# Notebook: a nanobody against a bacterial CARDB domain

The target is a CARDB domain-containing protein from Bacteria. The site combines two kinds of surface. One is a patch of neighboring strands, rich in greasy side chains but interrupted by lysine. The other is a set of proline-bearing loops beside it. A binder must cover the greasy part, give the lysine's positive charge a partner, and satisfy the polar backbone groups that strands and loops expose.

Target sequence: MDTRTGLGWGGKLGHNGTASVSVTNIGGVPATAKAVVVNATVTEPTAAGYITVWPSNAPQPTASNLNFVPGQTVPNLVMVKVGTDGRVKIYNAAGQVHVVFDVVGYFE

Starting nanobody: EVQLVESGGGLVQAGGSLRLSCVASGITFSDNMNAWYRQPPGNERDWVATIFGGQTLDADSVKGRFTVSRDNAKNTLYLQMNSLEPEDTATYYCWDQDTQIWGQGTLVTVSS

Structure prediction before any mutation:
Amino acid sequence: MDTRTGLGWGGKLGHNGTASVSVTNIGGVPATAKAVVVNATVTEPTAAGYITVWPSNAPQPTASNLNFVPGQTVPNLVMVKVGTDGRVKIYNAAGQVHVVFDVVGYFE
Amino acid sequence: EVQLVESGGGLVQAGGSLRLSCVASGITFSDNMNAWYRQPPGNERDWVATIFGGQTLDADSVKGRFTVSRDNAKNTLYLQMNSLEPEDTATYYCWDQDTQIWGQGTLVTVSS
């Protein structure tokens, strides 16, 4: 999933923006997966900030998964439980960012 | 107050073994997603292994040598480290996903 090409959701994720992303039944991840390990990459951030990733059916946590500064490409490994609908949520705290998810593992 | 406390680190010769422990208080480990990370001297913190629901995943660099396990009765996460190499020298940290809390770390030094 890559916001730079409009795959997943279109365009950059804006200030205080939240997106819901499917992480099961895609890229070899089965519908029964209960957690995923993703390599999350932020590209082209316009401000210093952070993103947070959490299960779709849970309240947003206060901790960040990936911090960034303007113009930085930043990868980080994120381990997250999958929401009951097979989705996770992403929040962007500042400016605008592209987010790329590459699922590298899962738990059933 | 939630705390994670690692122990079992120390100095070991290459080819040796160590078992690390992480005891939790203020939370119960059963059904949680828990992991070990390590930070080599002068480097970023790297993922080592994760346990969730009785299933485990390992980083490629430790696959076949390290085993993560959990004893829910003792509220303790373990990392069994075998066939240690000098490149395994690092401070090892216990992590809990739900609270996103880290332990203080335990230093492992592998000498050649």

Residues are numbered sequentially along each chain shown, not by an antibody scheme. Every pose and every outcome below was computed by a structure prediction model; none was measured. The starting design had no confidently predicted placement on the target, so its contacts were unknown.

## Round 1: F52I + Q55E + W95L + D98L

F52 and Q55 sit in the binder's CDR2, W95 and D98 in its CDR3. These replacements swapped two aromatic rings for smaller aliphatic chains, gave position 55 a negative charge and took one from position 98. What the old residues touched was unknown.

With F52I + Q55E + W95L + D98L, the binder was predicted to hold the target less firmly, and the current lead stayed the starting design. No trustworthy pose emerged, so the loss can't be traced to a contact.

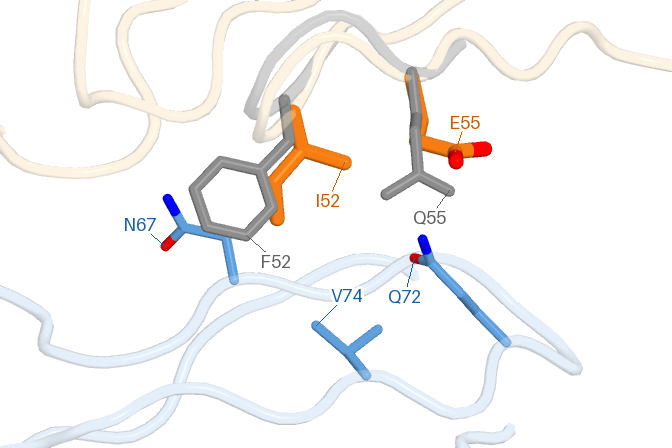
F52I and Q55E with the old side chains in gray, the new ones in orange and target residues N67, Q72 and V74 in blue, the old binder laid onto the new pose. These views use one predicted model apiece and draw its polar contacts as dashes; the text follows the consensus of the predictions, so the two can differ.

## Round 2: M33L + T50N

M33 in CDR1 became leucine, another greasy side chain, while T50 in CDR2 became the larger, more polar asparagine. The old contacts were still undefined.

The binder with M33L + T50N was predicted to underperform the current lead, which stayed unchanged. Again the model settled on no clear placement, leaving nothing to reason from.

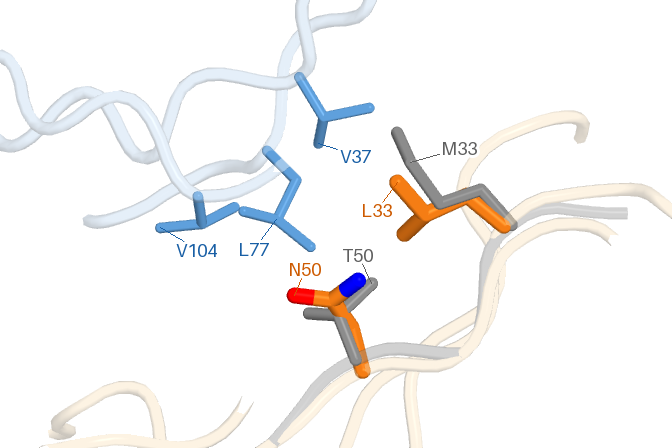
M33L and T50N near target residues V37, L77 and V104, the old binder laid onto the new pose.

## Round 3: T50N + F52D + L57E

All three positions lie in CDR2. T50N returned, now beside two replacements that turned greasy side chains into negatively charged ones. Nothing was known of what the old residues touched.

With T50N + F52D + L57E, the overall complex seemed more loosely bound in the prediction, and the lead did not change. The pose remained unresolved; charge in place of grease may have hurt, but no contact confirms it.

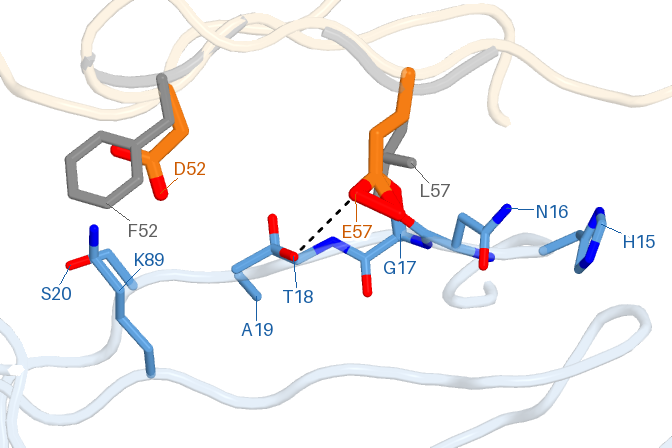
L57E and F52D near target residues H15 to S20 and K89, the old binder laid onto the new pose.

## Round 4: M33L + N34L

M33L came back with a new partner. At neighboring position 34 in CDR1, polar asparagine became greasy leucine. Neither old residue had a known contact.

Change: M33L + N34L. Predicted effect on the binder's hold on the target: far tighter. Both replacements were carried forward. A usable pose now appeared, with L33 packed against the target's M79 and K81. L34 had no steady target contact, so its share is unclear. A greasy residue at 33 plausibly suits M79 and the carbon chain of K81.

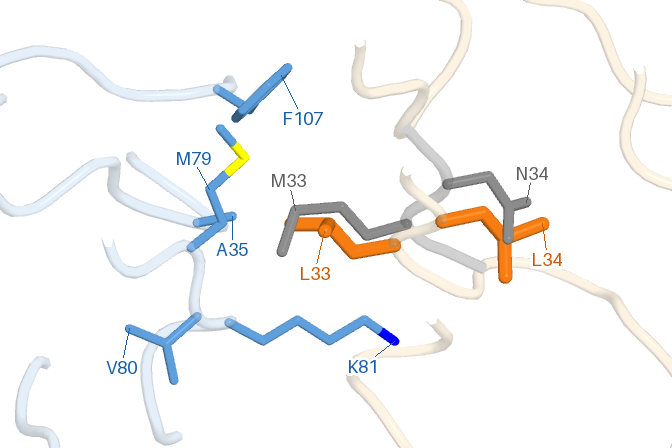
M33L and N34L near target residues A35, M79, V80, K81 and F107.

## Round 5: G54D + Q55R + Q100S

In the current lead, G54 touched nothing steadily. Q55 packed against the target's F107, and its side chain hydrogen-bonded to the backbone of E108. In CDR3, the Q100 side chain hydrogen-bonded to the backbone of V53 and rested against P61.

With the current lead as the baseline, G54D + Q55R + Q100S was predicted to lower affinity for the target by a wide margin. The lead stood. The confident pose vanished, and the three replacements can't be told apart here.

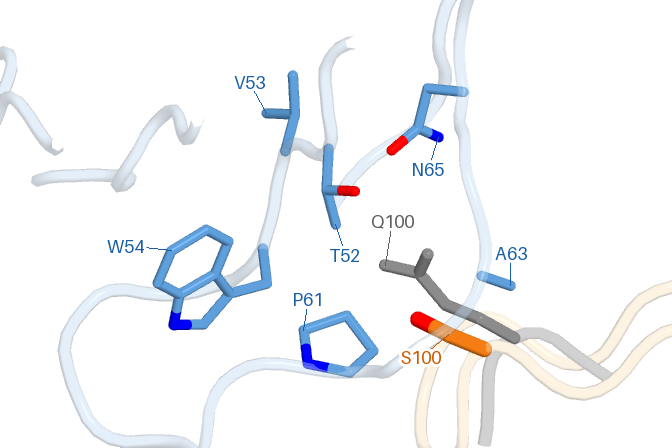
Q100S near target residues T52, V53, W54, P61, A63 and N65.

## Round 6: L33I + G53Y + D98L + Q100K

L33 packed on the target's M79 and K81, and Q100 held V53 and P61 as before. G53 had no steady contact. D98, in CDR3, formed a salt bridge with K81.

With L33I + G53Y + D98L + Q100K, the binder was predicted to hold the target much less firmly, so the lead stayed. No confident pose survived. One likely contributor is D98L, since uncharged leucine cannot pair with K81's positive charge.

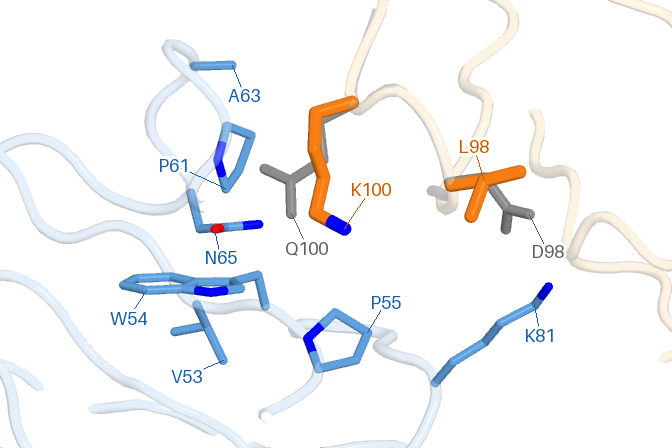
Q100K and D98L near target residues V53, W54, P55, P61, A63, N65 and K81, the variant laid onto the earlier design's pose.

## Round 7: L33Y + G53K + Q100I

The same three places were in play: L33 against M79 and K81, G53 without a steady contact, and Q100 reaching V53's backbone and P61. The replacements brought in a larger, more polar ring, a positive charge and a greasy branched chain.

The binder with L33Y + G53K + Q100I was predicted to underperform the current lead badly, and the lead was kept. The pose was lost. Tyrosine's extra bulk and polarity may suit the leucine's place poorly, though the other two changes could matter as much.

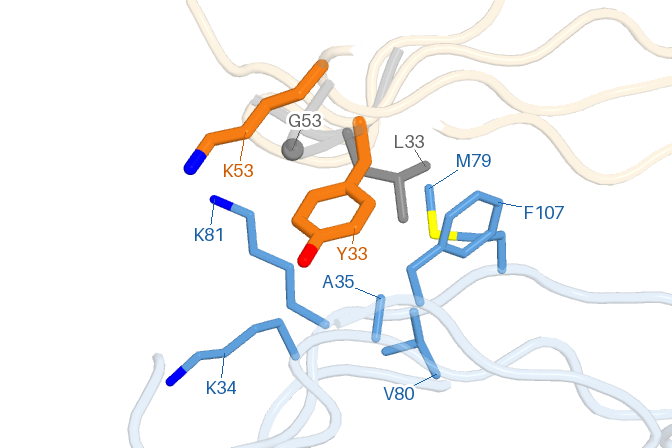
L33Y and G53K near target residues K34, A35, M79, V80, K81 and F107.

## Round 8: F52T + G53A

F52 was the broad greasy contact of CDR2, packed against the target's K34, A35, K81 and F107. G53 beside it touched nothing steadily.

With F52T + G53A, the overall complex seemed far more loosely bound in the prediction, and the lead held. No confident pose remained. Threonine is too small to cover what a phenylalanine ring covers, which probably contributed; G53A was not tested alone.

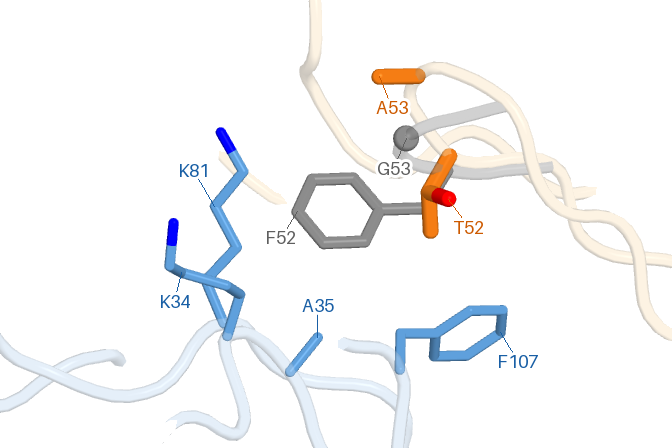
F52T and G53A near target residues K34, A35, K81 and F107, the variant laid onto the earlier design's pose.

## Round 9: N32H + L33F + G54S + Q100R

N32 in CDR1 made only marginal contact with the target's K81. L33 packed on M79 and K81, G54 had no steady contact, and Q100 held V53's backbone and P61.

Change: N32H + L33F + G54S + Q100R. Predicted effect on the binder's hold on the target: looser. The lead was unchanged. F33 spread over A35, M79, V80, K81 and F107, and R100's side chain hydrogen-bonded to the backbone of A63 and S64. But D31's backbone hydrogen bond to K81 disappeared, as did W47's packing on M79 and F52's on K34. The new contacts may have come at the neighbors' expense.

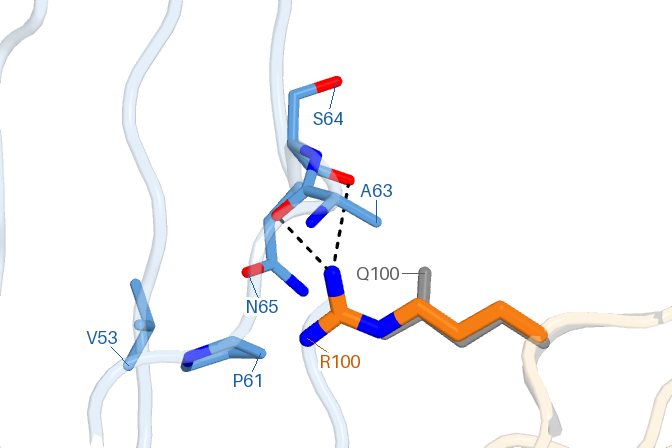
Q100R near target residues V53, P61, A63, S64 and N65, the old binder laid onto the new pose.

## Round 10: N32H + L33F

This pair repeated two of the previous replacements without the others. N32 still grazed K81, and L33 packed on M79 and K81.

With the current lead as the baseline, N32H + L33F was predicted to lower affinity for the target, so the lead remained. F33 again made the wider set of contacts, while H32 had none that was steady. W47 lost M79, F52 lost K34 and Q97 lost V80. The larger ring probably disturbed its neighbors, and the drop needed neither G54S nor Q100R.

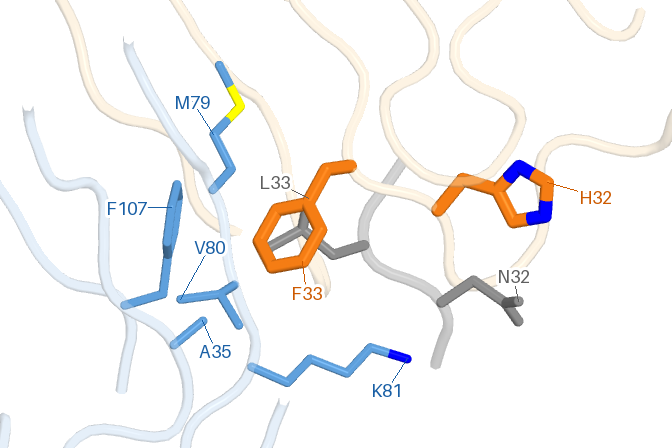
L33F and N32H near target residues A35, M79, V80, K81 and F107.

## Round 11: G54D + Q55R + T99D + Q100S

Three replacements from Round 5 returned, joined by T99D in CDR3. G54 and T99 had no steady contacts; Q55 held F107 and the backbone of E108, and Q100 held V53's backbone and P61.

With G54D + Q55R + T99D + Q100S, the binder was predicted to hold the target more firmly, and all four were carried forward. R55 kept both of its predecessor's contacts. S100 kept P61 but lost the bond to V53. Elsewhere, the side chains of Y37 and W102 gained hydrogen bonds to the backbone of L77 and S64. T99D alone separates this result from Round 5, yet D99 touched nothing steadily, so the contacts don't show how it helped.

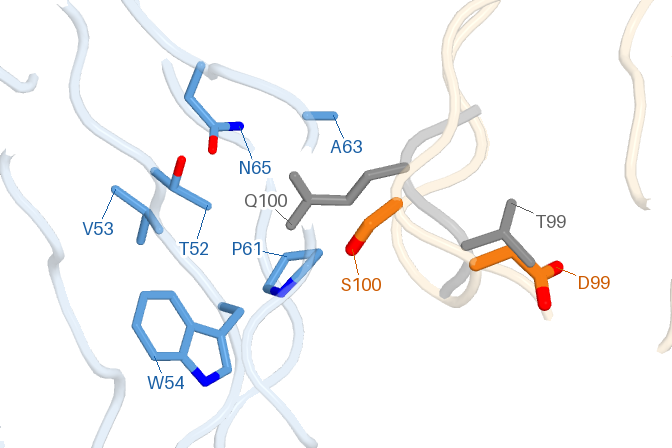
Q100S and T99D near target residues T52, V53, W54, P61, A63 and N65.

## Round 12: L33I + D54S + T56S

L33 packed on M79 and K81. D54 and T56, both in CDR2, had no steady target contacts.

The binder with L33I + D54S + T56S was predicted to underperform the current lead by a large margin, and the lead stayed. I33 still packed on M79 and K81 and added V80, but the pose shifted and W47 lost L77 and M79. Local contacts at 33 don't explain so large a drop.

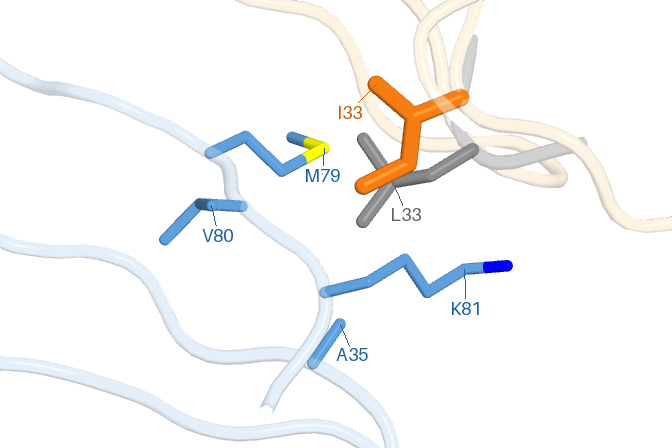
L33I near target residues A35, M79, V80 and K81.

## Round 13: T50S + R55S

T50 packed on the target's M79 and F107. R55 packed on F107, and its side chain hydrogen-bonded to the backbone of E108.

With T50S + R55S, the overall complex seemed more loosely bound in the prediction, and the lead was kept. S50 preserved both contacts. S55 kept F107 but lost E108, probably because serine is much shorter than arginine.

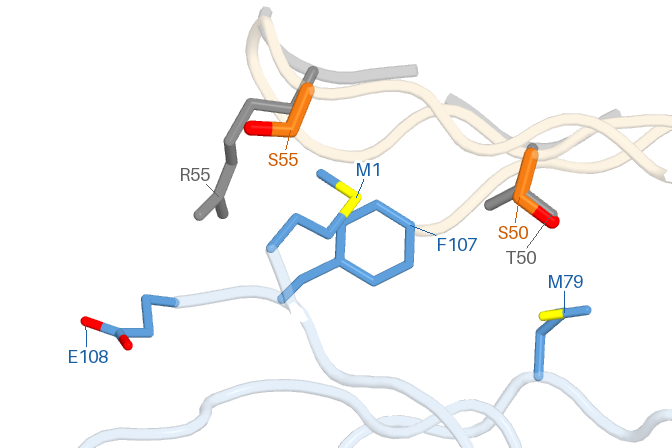
T50S and R55S near target residues M1, M79, F107 and E108.

## Round 14: L33D + T50V + W95F

L33 packed on M79 and K81, T50 on M79 and F107, and W95 in CDR3 on A63. The replacements put a negative charge at 33, a greasy side chain at 50 and a smaller ring at 95.

Change: L33D + T50V + W95F. Predicted effect on the binder's hold on the target: much looser. The lead stood, and the pose was lost. A charged aspartate is a poor match for greasy M79, which may have outweighed any attraction to K81.

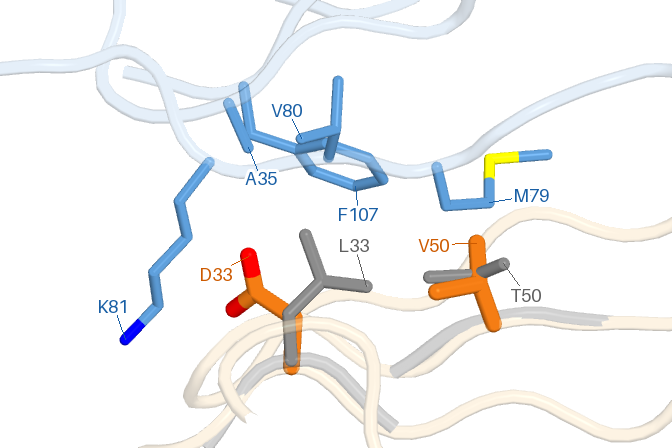
L33D and T50V near target residues A35, M79, V80, K81 and F107, the variant laid onto the earlier design's pose.

## Round 15: F52Y + L57E + S100T

F52 covered K34, A35, K81 and F107; L57, also in CDR2, packed on F107; S100 packed on P61.

With the current lead as the baseline, F52Y + L57E + S100T was predicted to lower affinity for the target sharply. The lead did not move, and no confident pose remained. L57E is a plausible contributor, placing a charge where leucine had met an aromatic ring.

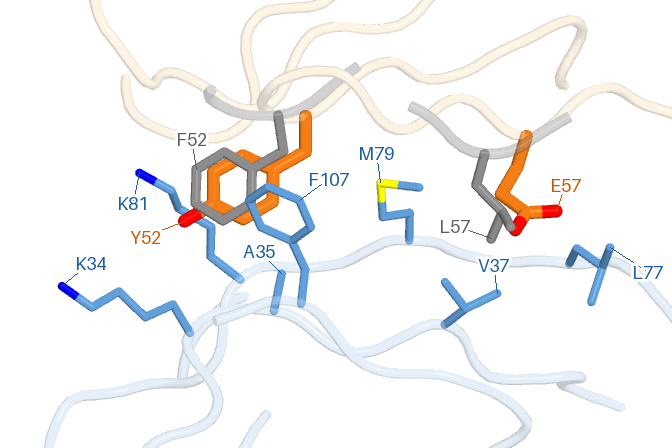
F52Y and L57E near target residues K34, A35, V37, L77, M79, K81 and F107.

## Round 16: F29L + N32H + D58Y

F29 in CDR1 and D58 in CDR2 had no steady target contacts, and N32 only grazed K81. N32H had appeared twice before, each time beside L33F; here L33 stayed.

With F29L + N32H + D58Y, the binder was predicted to hold the target more firmly, and the three were carried forward. None of the new residues touched the target steadily. Instead the pose shifted: L33 gained V80, Y37 gained A63 and E44 gained Y50, while Y37 lost its bond to L77 and W47 its packing on L77 and M79. Any benefit looks indirect, and the contacts don't assign it.

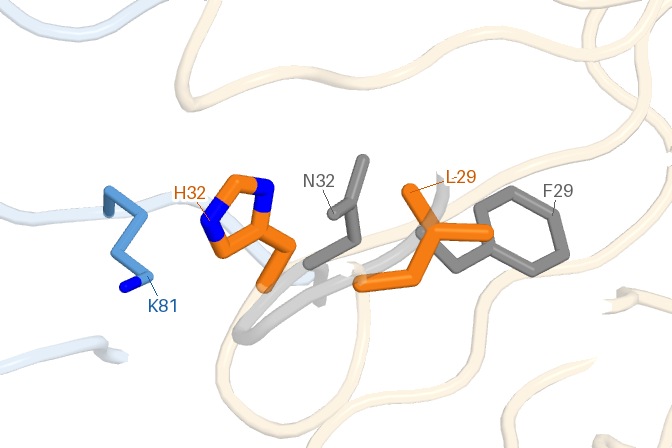
N32H and F29L near target residue K81.

## Round 17: R55S + D98N

R55 packed on the target's F107, and D98 held its salt bridge with K81.

The binder with R55S + D98N was predicted to underperform the current lead by far, so the lead stayed. The confident pose disappeared. Asparagine is neutral and cannot replace the salt bridge, a likely part of the loss, though R55S was changed too.

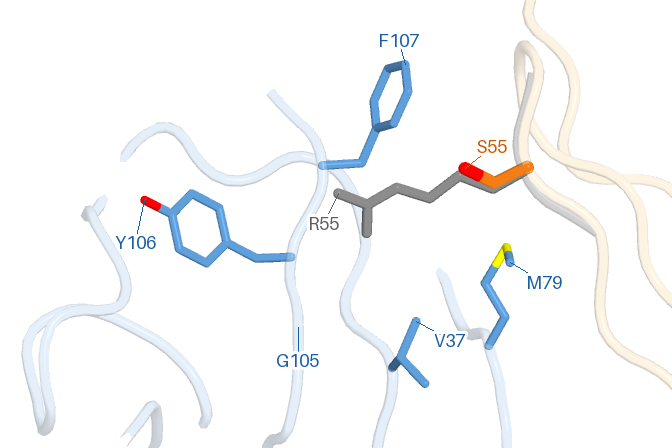
R55S near target residues V37, M79, G105, Y106 and F107, the variant laid onto the earlier design's pose.

## Round 18: S30E + D54S + R55Q + S100R

S30 in CDR1 and D54 had no steady contacts. R55 packed on F107 and S100 on P59.

With S30E + D54S + R55Q + S100R, the overall complex seemed more loosely bound in the prediction, and the lead was unchanged. Q55 packed on F107 and E108 and regained a side-chain hydrogen bond to E108's backbone. R100 reached V53's backbone, P61 and N65. The binder sat differently, and these local gains don't explain the decline.

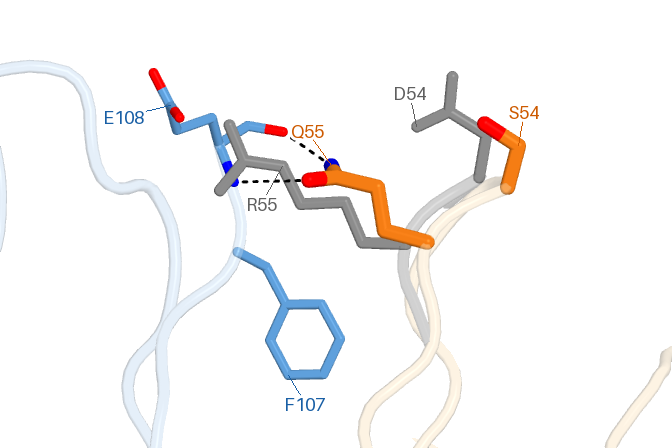
R55Q and D54S near target residues F107 and E108, the old binder laid onto the new pose.

## The final lead

The overall best was the Round 16 design, predicted to be far better than the start, with moderate confidence in its interface.

Final design: EVQLVESGGGLVQAGGSLRLSCVASGITLSDHLLAWYRQPPGNERDWVATIFGDRTLYADSVKGRFTVSRDNAKNTLYLQMNSLEPEDTATYYCWDQDDSIWGQGTLVTVSS

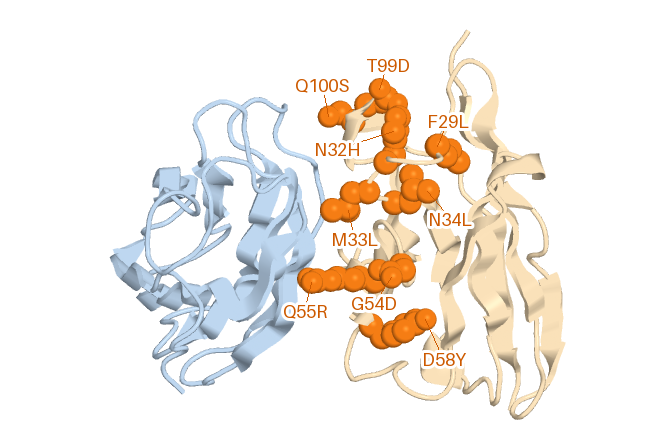
The whole final complex, with the target in pale blue, the binder in pale orange and the side chains that differ from the start as orange spheres.

## What this target wants from a binder

The predictions favor a greasy center facing the strands. Leucine at binder position 33 packs on M79, V80 and K81; phenylalanine, tyrosine, isoleucine and aspartate there all appeared in losing combinations. Phenylalanine at 52 covers A35, M79, K81 and F107, and every substitute tried came with a loss. Leucine at 57 meets L77, V78 and M79, and glutamate there lost twice. None of these replacements was tested alone.

K81 wants a negative partner. D98 supplies it, and both leucine and asparagine at 98 accompanied losses. Q97 adds a side-chain hydrogen bond to K81's backbone, and D31 a backbone one to K81, though neither position was varied.

At the edges, position 55 favors a side chain long enough to rest on F107. Arginine and glutamine both served in leads, while serine lost twice in company. The proline loops accept W95 on P61 and a small serine at 100 on P59, although glutamine also worked at 100 in an earlier lead. Framework residues R45 and W47 pair with S64 through their backbones, and Y37 and W102 pack on A63.

The predictions advise against charge in the greasy center, loss of the D98 charge, and a bulkier ring at 33, even one that gains contacts. They also caution against judging a residue by its own contacts alone: T99D made the difference between two otherwise identical sets without touching the target steadily.